# Mutating a helical minibinder against a DUF2384 domain

The target was a DUF2384 domain-containing protein from Alphaproteobacteria. Every structure and outcome here was computed, and none was measured in an assay.

Target sequence: MHGLAEAAQMPFVSEPVCASALLGGKRLLKQAVHDGLDAHQLIAAGLPGEALSYLEGQLTVLDAVAFEKAIGMSVRTLQRRRADPGQPLSVEQSGRVWKFAEILAKATAIMGSQRDAEEWLNEPAIGLNGHKPLDLLTTSAGAELVETLLGQIEYGVYV

Starting binder: MTLEELKEEYKEFLKLAYERRDYFKEKVRENPDSEEAEEEAEEDLRRMTLRQFLYRIMIRRLERQ

Backbone model:
């Protein structure tokens, strides 16, 4: 990094940093996450169950059913993970949880509040042919569509 | 404008927006090699997406008052 000038020219914190904060940050994840390679290593090792419980606790609007849909885990699985925080999530579960946190962080930055971002995730979108963003997050293709839609909103707000 | 009036305007906007999406999807499907048809559909989508976002922001702000 080349100091304060580059930091000042980044109007939002990178999605990996913000996503990791939603998951409890360095304290819970046992590592700092600065970029996509760090995120890859974290996901490959398996997110700790405590990070999953922390993320669920950060939600202000989305309920358990909506959270289940967004990450592709049943409410009972979420409850079981909360009761056994020592067992890490599978790589596949970790990837979906990470992607949800990343998209929530991105939407929060664009929309100015996490409440608005959560509400947006649960609203049918014209750009998604009437699908809700949260219903598309369990596949890489769906998540990419949601990220593209967020980019369109961000561009339209600035221009 | 009242919240109820804004919500009614939003419903009418949504109806028009989905009708336009259907129209442009059909136009692109019938003209698979036409860059003009694809560009028109993409522009319409960007405009409808932004307008939907603005409607939702305005509605949420009034609901919180």
């Amino acid at each position: 990094m080349h100091g304060l000038a580059e930091a000042a020219q980044m109007p939002f914190v990178s999605e990996p940093v913000c996503a990791s904060a939603l998951l409890g940050g360095k304290r819970l994840l046992k590592q700092a996450v600065h970029d996509g390679l760090d995120a890859h290593q974290l996901i490959a090792a398996g997110l700790p169950g405590e990070a999953l419980s922390y993320l669920e606790g950060q939600l202000t609007v989305l309920d358990a059913v909506a959270f289940e849909k967004a990450i592709g885990m049943s409410v009972r699985t979420l409850q079981r993970r909360r009761a056994d925080p020592g067992q890490p999530l599978s790589v596949e579960q970790s990837g979906r949880v990470w992607k949800f946190a990343e998209i929530l962080a991105k939407a929060t930055a664009i929309m100015g509040s996490q409440r608005d971002a959560e509400e947006w995730l649960n609203e049918p979108a014209i750009g998604l042919n009437g699908h809700k963003p949260l219903d598309l997050l369990t596949t890489s293709a769906g998540a990419e569509l949601v990220e593209t839609l967020l980019g369109q909103i961000e561009y339209g707000v600035y221009v | 404008m009242t919240l109820e009036e804004l919500k009614e305007e939003y419903k009418e906007f949504l109806k028009l927006a989905y009708e336009r999406r259907d129209y442009f999807k059909e136009k692109v499907r019938e003209n698979p090699d036409s860059e003009e048809a694809e560009e028109e559909a993409e522009e319409d989508l960007r405009r409808m997406t932004l307008r939907q976002f603005l409607y939702r922001i305005m509605i949420r702000r009034l609901e919180r008052q």

The 65-residue binder was modelled with two helices against the target. Binder residues F13, L14, A17, Y18 and R21 from helix 1, with L45, M48 and Q52 from helix 2, surrounded I126 in a target loop. Farther along helix 2, F53 lay against the target's M111, I153 and V157, while R56, R60 and R64 faced an acidic patch formed by its D116, E119 and E123.

Each mutant was made from the best design so far, the incumbent, and compared with it. Mutations are always in the binder.

## R56E and I57P

R56 formed a salt bridge with the target's E123, and I57 only grazed target D116. The double mutant came out far behind the starting design in the prediction and could not be placed reliably on the target. Glutamate could repel E123 and proline could disrupt helix 2, so either might have been responsible.

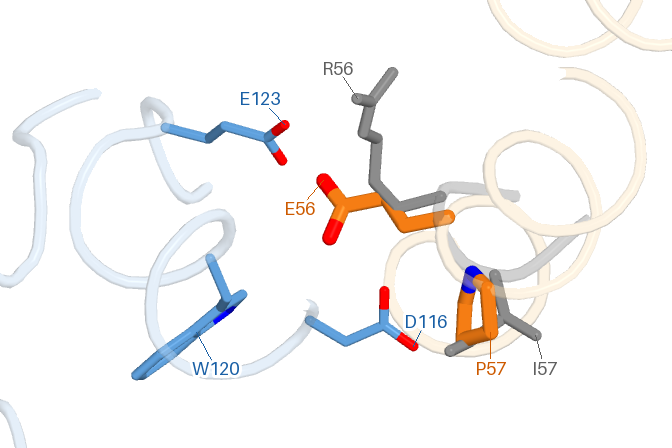
R56E and I57P near target D116, W120 and E123, with old side chains gray, new ones orange and target residues blue. Here and below, any dashes link polar atoms that lie close in one sampled model; the text goes by what most predictions agree on, which may be fewer bonds.

## R64A

R64 bridged to the target's D116 and E119, while lying against the like-charged R115. The calculation disfavored alanine here. It made no lasting target contact, and the binder's R60 also lost its bridge to E123. The arginine's attraction to the acids apparently outweighed any repulsion from R115.

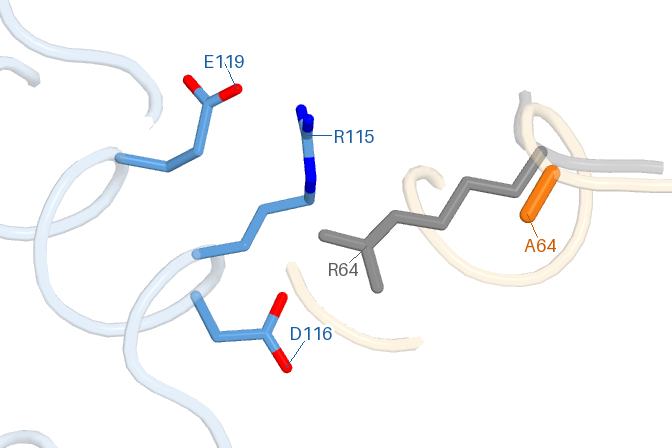
R64A with target R115, D116 and E119.

## A17I

A17, in helix 1, touched the target's I126. With isoleucine there, the mutant scored far below the incumbent and had no dependable binding mode. A larger, branched side chain probably took up room that I126 needed.

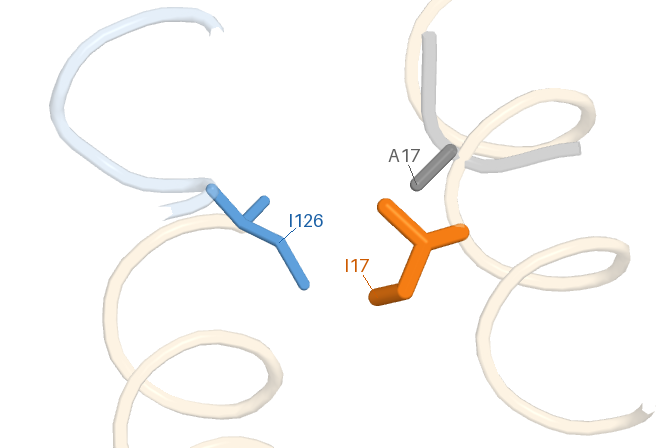
A17I beside target I126.

## L45F

L45, in helix 2, rested against I126 and G127 of the target loop. The prediction put this mutant far behind, leaving its position on the target uncertain. Phenylalanine is hydrophobic too, but its rigid ring may have been a poor fit so close to the loop.

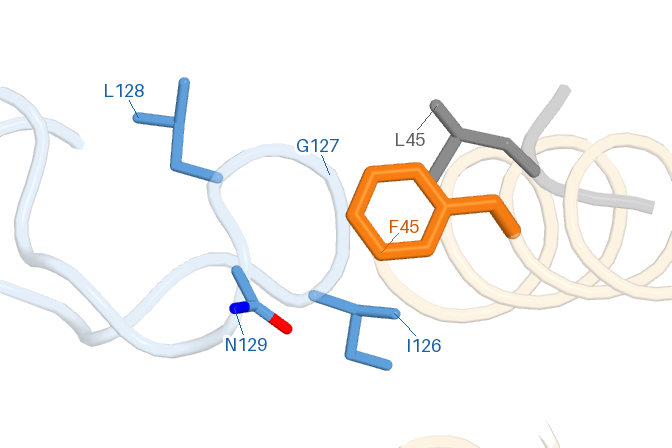
L45F with target I126, G127, L128 and N129.

## F13E and R56K

F13 helped enclose the target's I126, and R56 paired with its E123. This combination was strongly disfavored by the calculation, and no trustworthy complex emerged. Lysine kept the positive charge, so a carboxylate in the nonpolar pocket seemed the likelier problem, though neither mutation was tested alone.

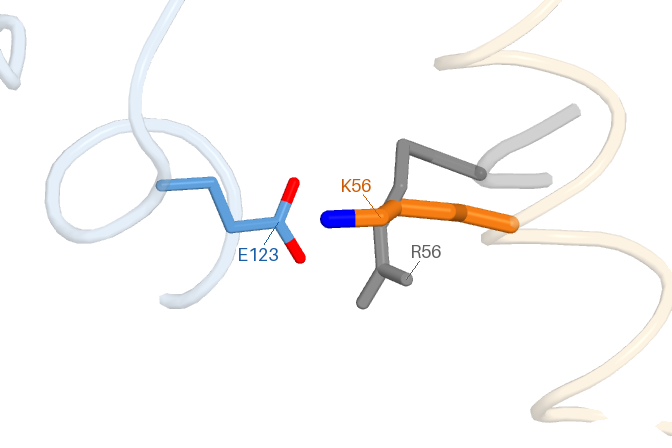
R56K near target E123, with the mutant laid onto the earlier design's pose.

## R60E

R60 made salt bridges to the target's D116, E119 and E123. Reversing its charge sent the mutant far below the incumbent, with no reliable placement. Repulsion between the new glutamate and this acidic cluster was the likely cause.

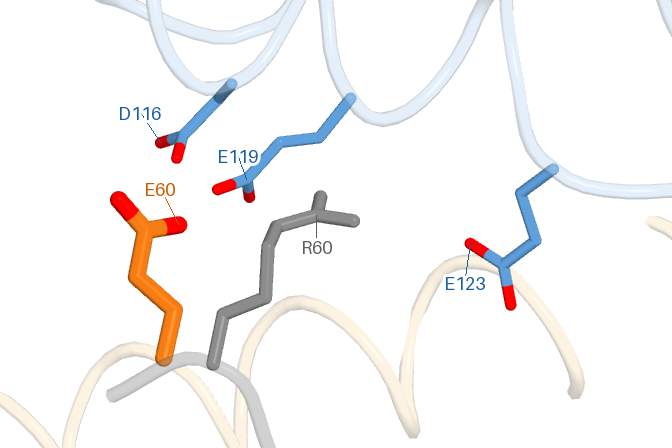
R60E with target D116, E119 and E123.

## F13L and M48Y

F13 and M48 met the target's I126 from opposite helices. Their replacements came out far behind in the prediction, which gave no convincing arrangement of the two chains. Shrinking one wall of the pocket while enlarging another may have spoiled its shape, but the two effects could not be separated.

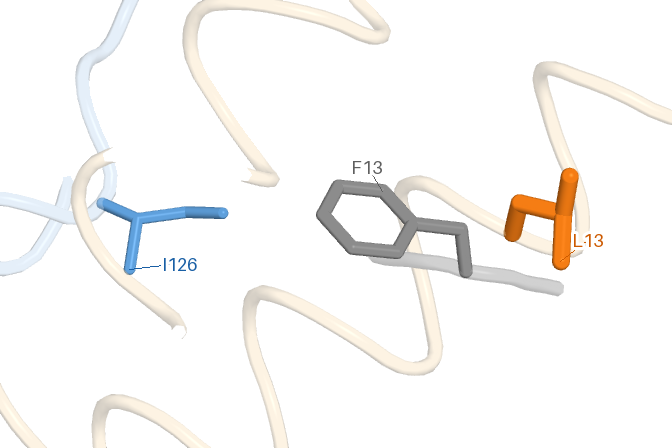
F13L near target I126, with the mutant laid onto the earlier design's pose.

## Q52F

Q52 hydrogen-bonded to the target backbone at P124 and I126, and also leaned on I126. The calculation heavily disfavored phenylalanine, and the docking became uncertain. A phenyl ring cannot replace those hydrogen bonds, so it probably added bulk while leaving the loop's backbone without a partner.

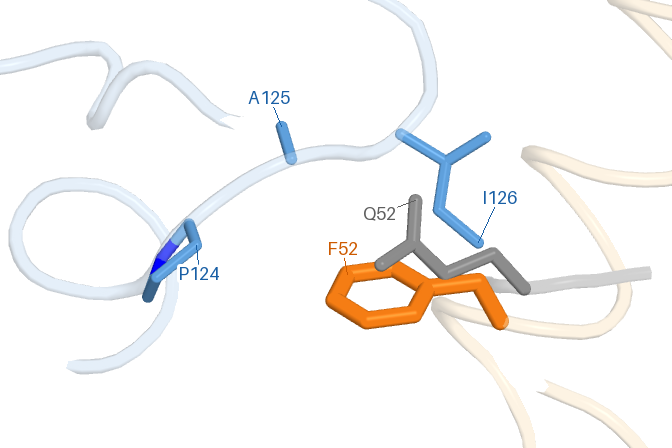
Q52F with target P124, A125 and I126.

## Y18W and K25L

In helix 1, Y18 touched the target's I126 and G130, and K25 hydrogen-bonded to its N129. The mutant scored below the incumbent. W18 kept the tyrosine's contacts and reached N129, but L25 had no stable partner and binder A17 lost touch with I126. The missing hydrogen bond or a shift caused by the larger ring could each have contributed.

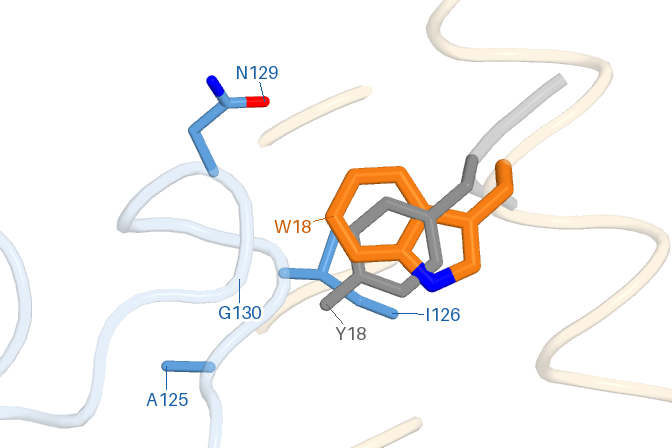
Y18W with target A125, I126, N129 and G130.

## Q52N and R56Q

Q52 held the target backbone at P124 and I126, while R56 bridged to E123. Together the mutations fell far behind in the prediction, without a well-defined complex. Asparagine has glutamine's amide on a shorter side chain and may not have reached the backbone, although this mutant alone could not assign the blame.

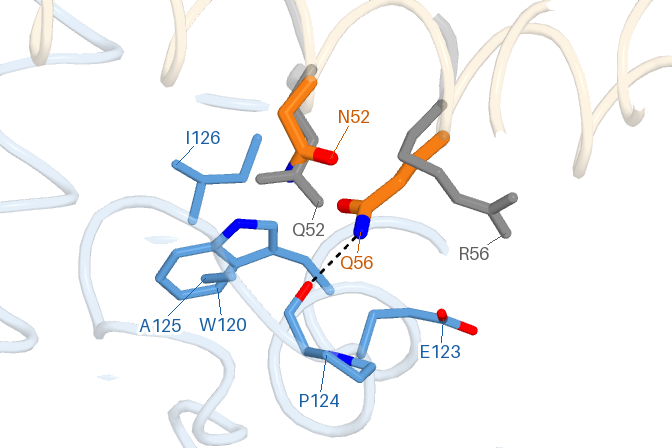
Q52N and R56Q with target W120, E123, P124, A125 and I126.

## R64E

R64 sat against the target's R115 and paired with D116 and E119. Glutamate was disfavored by the calculation. It did form a salt bridge with R115, but gave up the bridges to the acids. As with alanine, losing the positive charge seemed costly, and the starting design remained the incumbent.

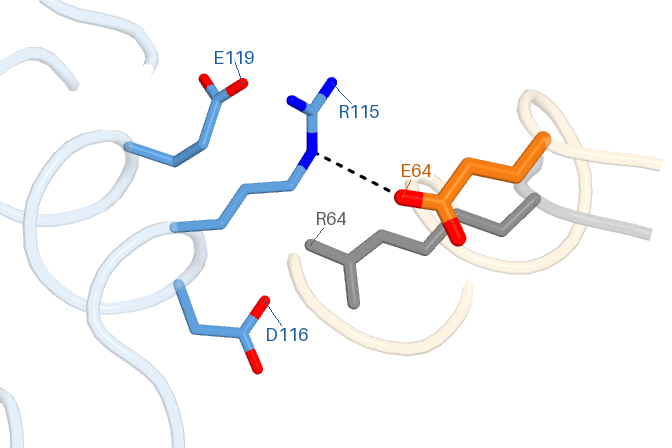
R64E with target R115, D116 and E119.

## I57M

I57, in helix 2, made only glancing contact with the target's D116. Methionine came out ahead in the prediction, and this mutant became the incumbent. M57 settled against D116, although binder R60 lost its bridge to that residue. A longer, unbranched side chain probably reached the target surface more easily.

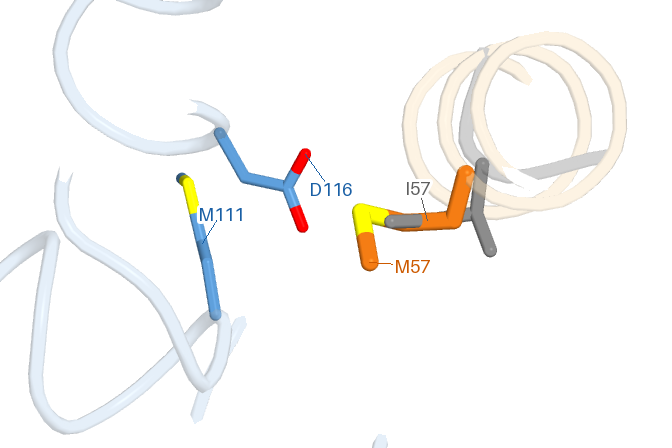
I57M with target M111 and D116.

## R21L

R21 had touched the target's I126 at the start, but had no persistent contact in the I57M incumbent. The leucine mutant scored above that design and was carried forward. L21 lay against target N129, binder F53 gained contact with target I110, and M57 moved off D116. A compact, helix-friendly side chain may have suited the edge of the loop better than a mobile, charged one.

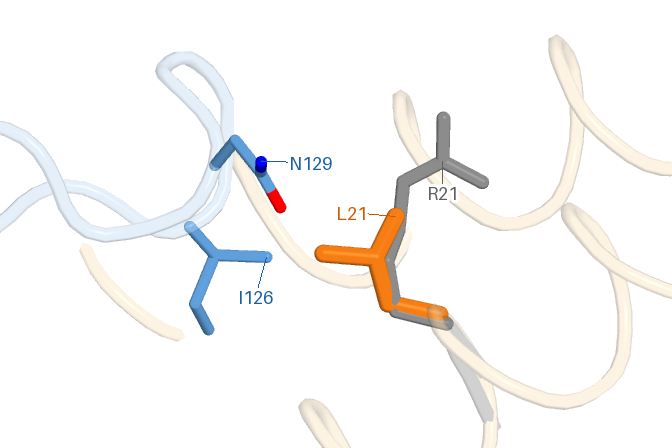
R21L with target I126 and N129.

## A37V

A37, in helix 2, had no regular contact with the target. Valine scored about level with the incumbent and was not kept. It did not reach the target either, which probably explains the tie. Binder L45 lost contact with target G127, and T49 with target L149, at no evident cost.

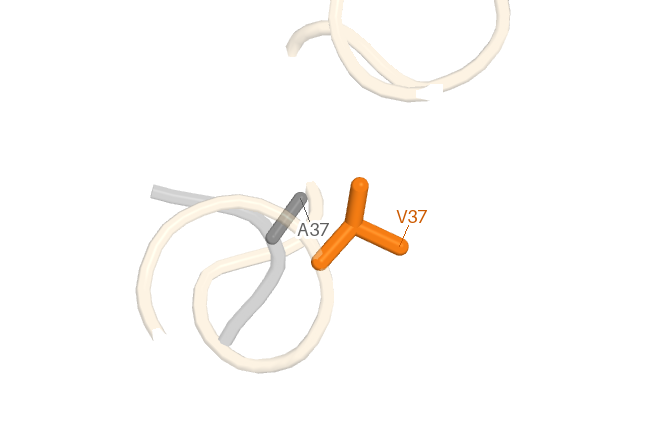
A37V, with no target residue close enough to be drawn.

## R46M

R46, also in helix 2, lacked a consistent partner on the target. The calculation had no real preference between arginine and methionine, so the incumbent stayed. M46 reached target Q152, while binder L45 lost G127. The new contact may have been too peripheral to matter, or offset by that loss.

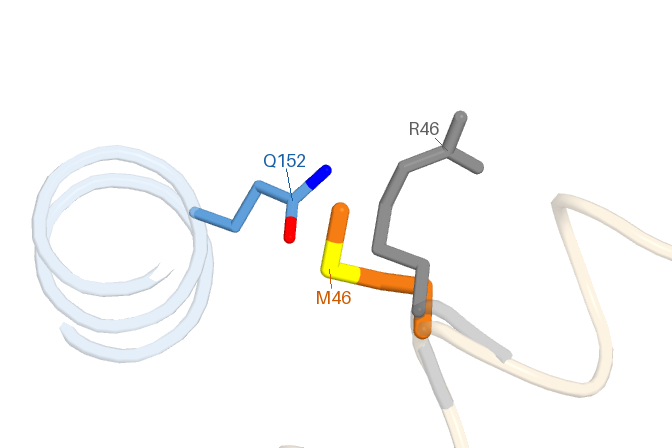
R46M beside target Q152.

## K25Q and R56Q

K25 hydrogen-bonded to the target's N129. In this incumbent, R56 bridged to E123, touched W120 and hydrogen-bonded to the backbone of D116. The calculation favored the pair of glutamines, and both were carried forward.

Q25 kept the bond to N129, and Q56 rested against E123 with a hydrogen bond to it. Binder F53 lost its contact with I110. Neutral amides may have satisfied these partners at a lower desolvation cost, but neither could be credited separately. The result also cast suspicion on Q52N in the earlier mutant containing R56Q, though the background had since changed.

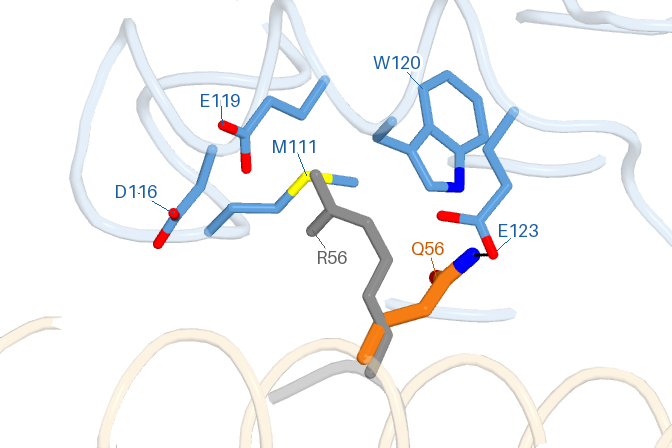
R56Q with target M111, D116, E119, W120 and E123.

## R60A

R60 now lay along the target's E119 and bridged to both E119 and E123. Alanine came out roughly even in the prediction and was not adopted. It only brushed D116 and E119, and binder R64 no longer rested on R115. These bridges therefore seemed dispensable in this background, suggesting that R60E had suffered mainly from repulsion.

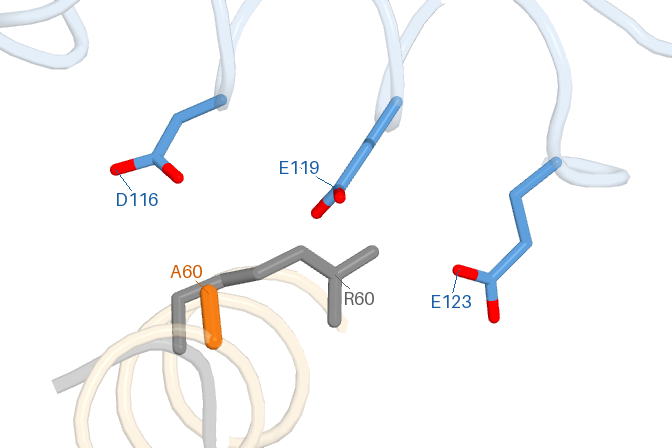
R60A with target D116, E119 and E123.

## A17V and Q25S

A17 touched the target's I126, and Q25 hydrogen-bonded to its N129. This mutant scored far below the incumbent. V17 still met I126, but binder L14 and Y18 lost it, Y18 also left G130, and S25 had no lasting partner. A new hydrogen bond from binder T49 to the backbone of G127 did not compensate. Crowding by valine would agree with A17I, but the shortened side chain at 25 may also have mattered.

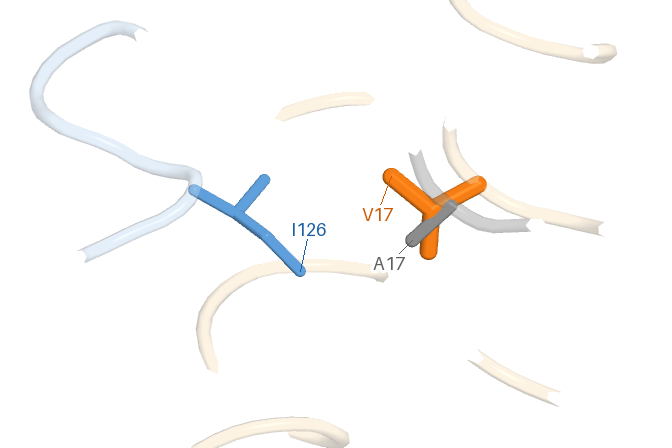
A17V beside target I126.

## The resulting design

The best design carried R21L, K25Q, R56Q and I57M. It came out far ahead of the start in the prediction, with a confidently modelled interface. In that model, M57 lay against the target's M111, and binder Y10 hydrogen-bonded to its E123.

Final binder: MTLEELKEEYKEFLKLAYERLDYFQEKVRENPDSEEAEEEAEEDLRRMTLRQFLYQMMIRRLERQ

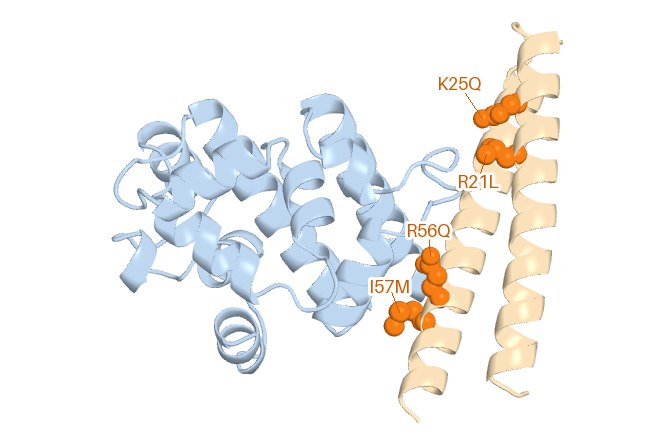
The final complex, with the target pale blue, the binder pale orange and side chains that differ from the start as orange spheres.

## What this target wanted from a binder

Above all, the predictions favored a closely fitted, largely nonpolar pocket for the target's I126, built from binder F13, L14, A17, Y18, L45 and M48. Alanine at 17, leucine at 45 and glutamine at 52, which bonded to the loop backbone, looked most worth preserving. Every mutant that altered these pocket residues or Q52 fell behind, although several carried a second mutation.

Around the pocket, the calculation favored leucine at 21 beside target N129, and methionine at 57, which joined F53 against target M111. Neutral hydrogen-bonding glutamines at 25 and 56 were favored as a pair, facing target N129 and E123.

At the acidic patch, the predictions preferred arginine at 64 and tolerated alanine at 60. The mutations tried at 37 and 46 made little difference. For predicted binding, the main things to avoid were extra bulk around I126, loss of the backbone hydrogen bonds from Q52, and negative charge facing the target's D116, E119 and E123.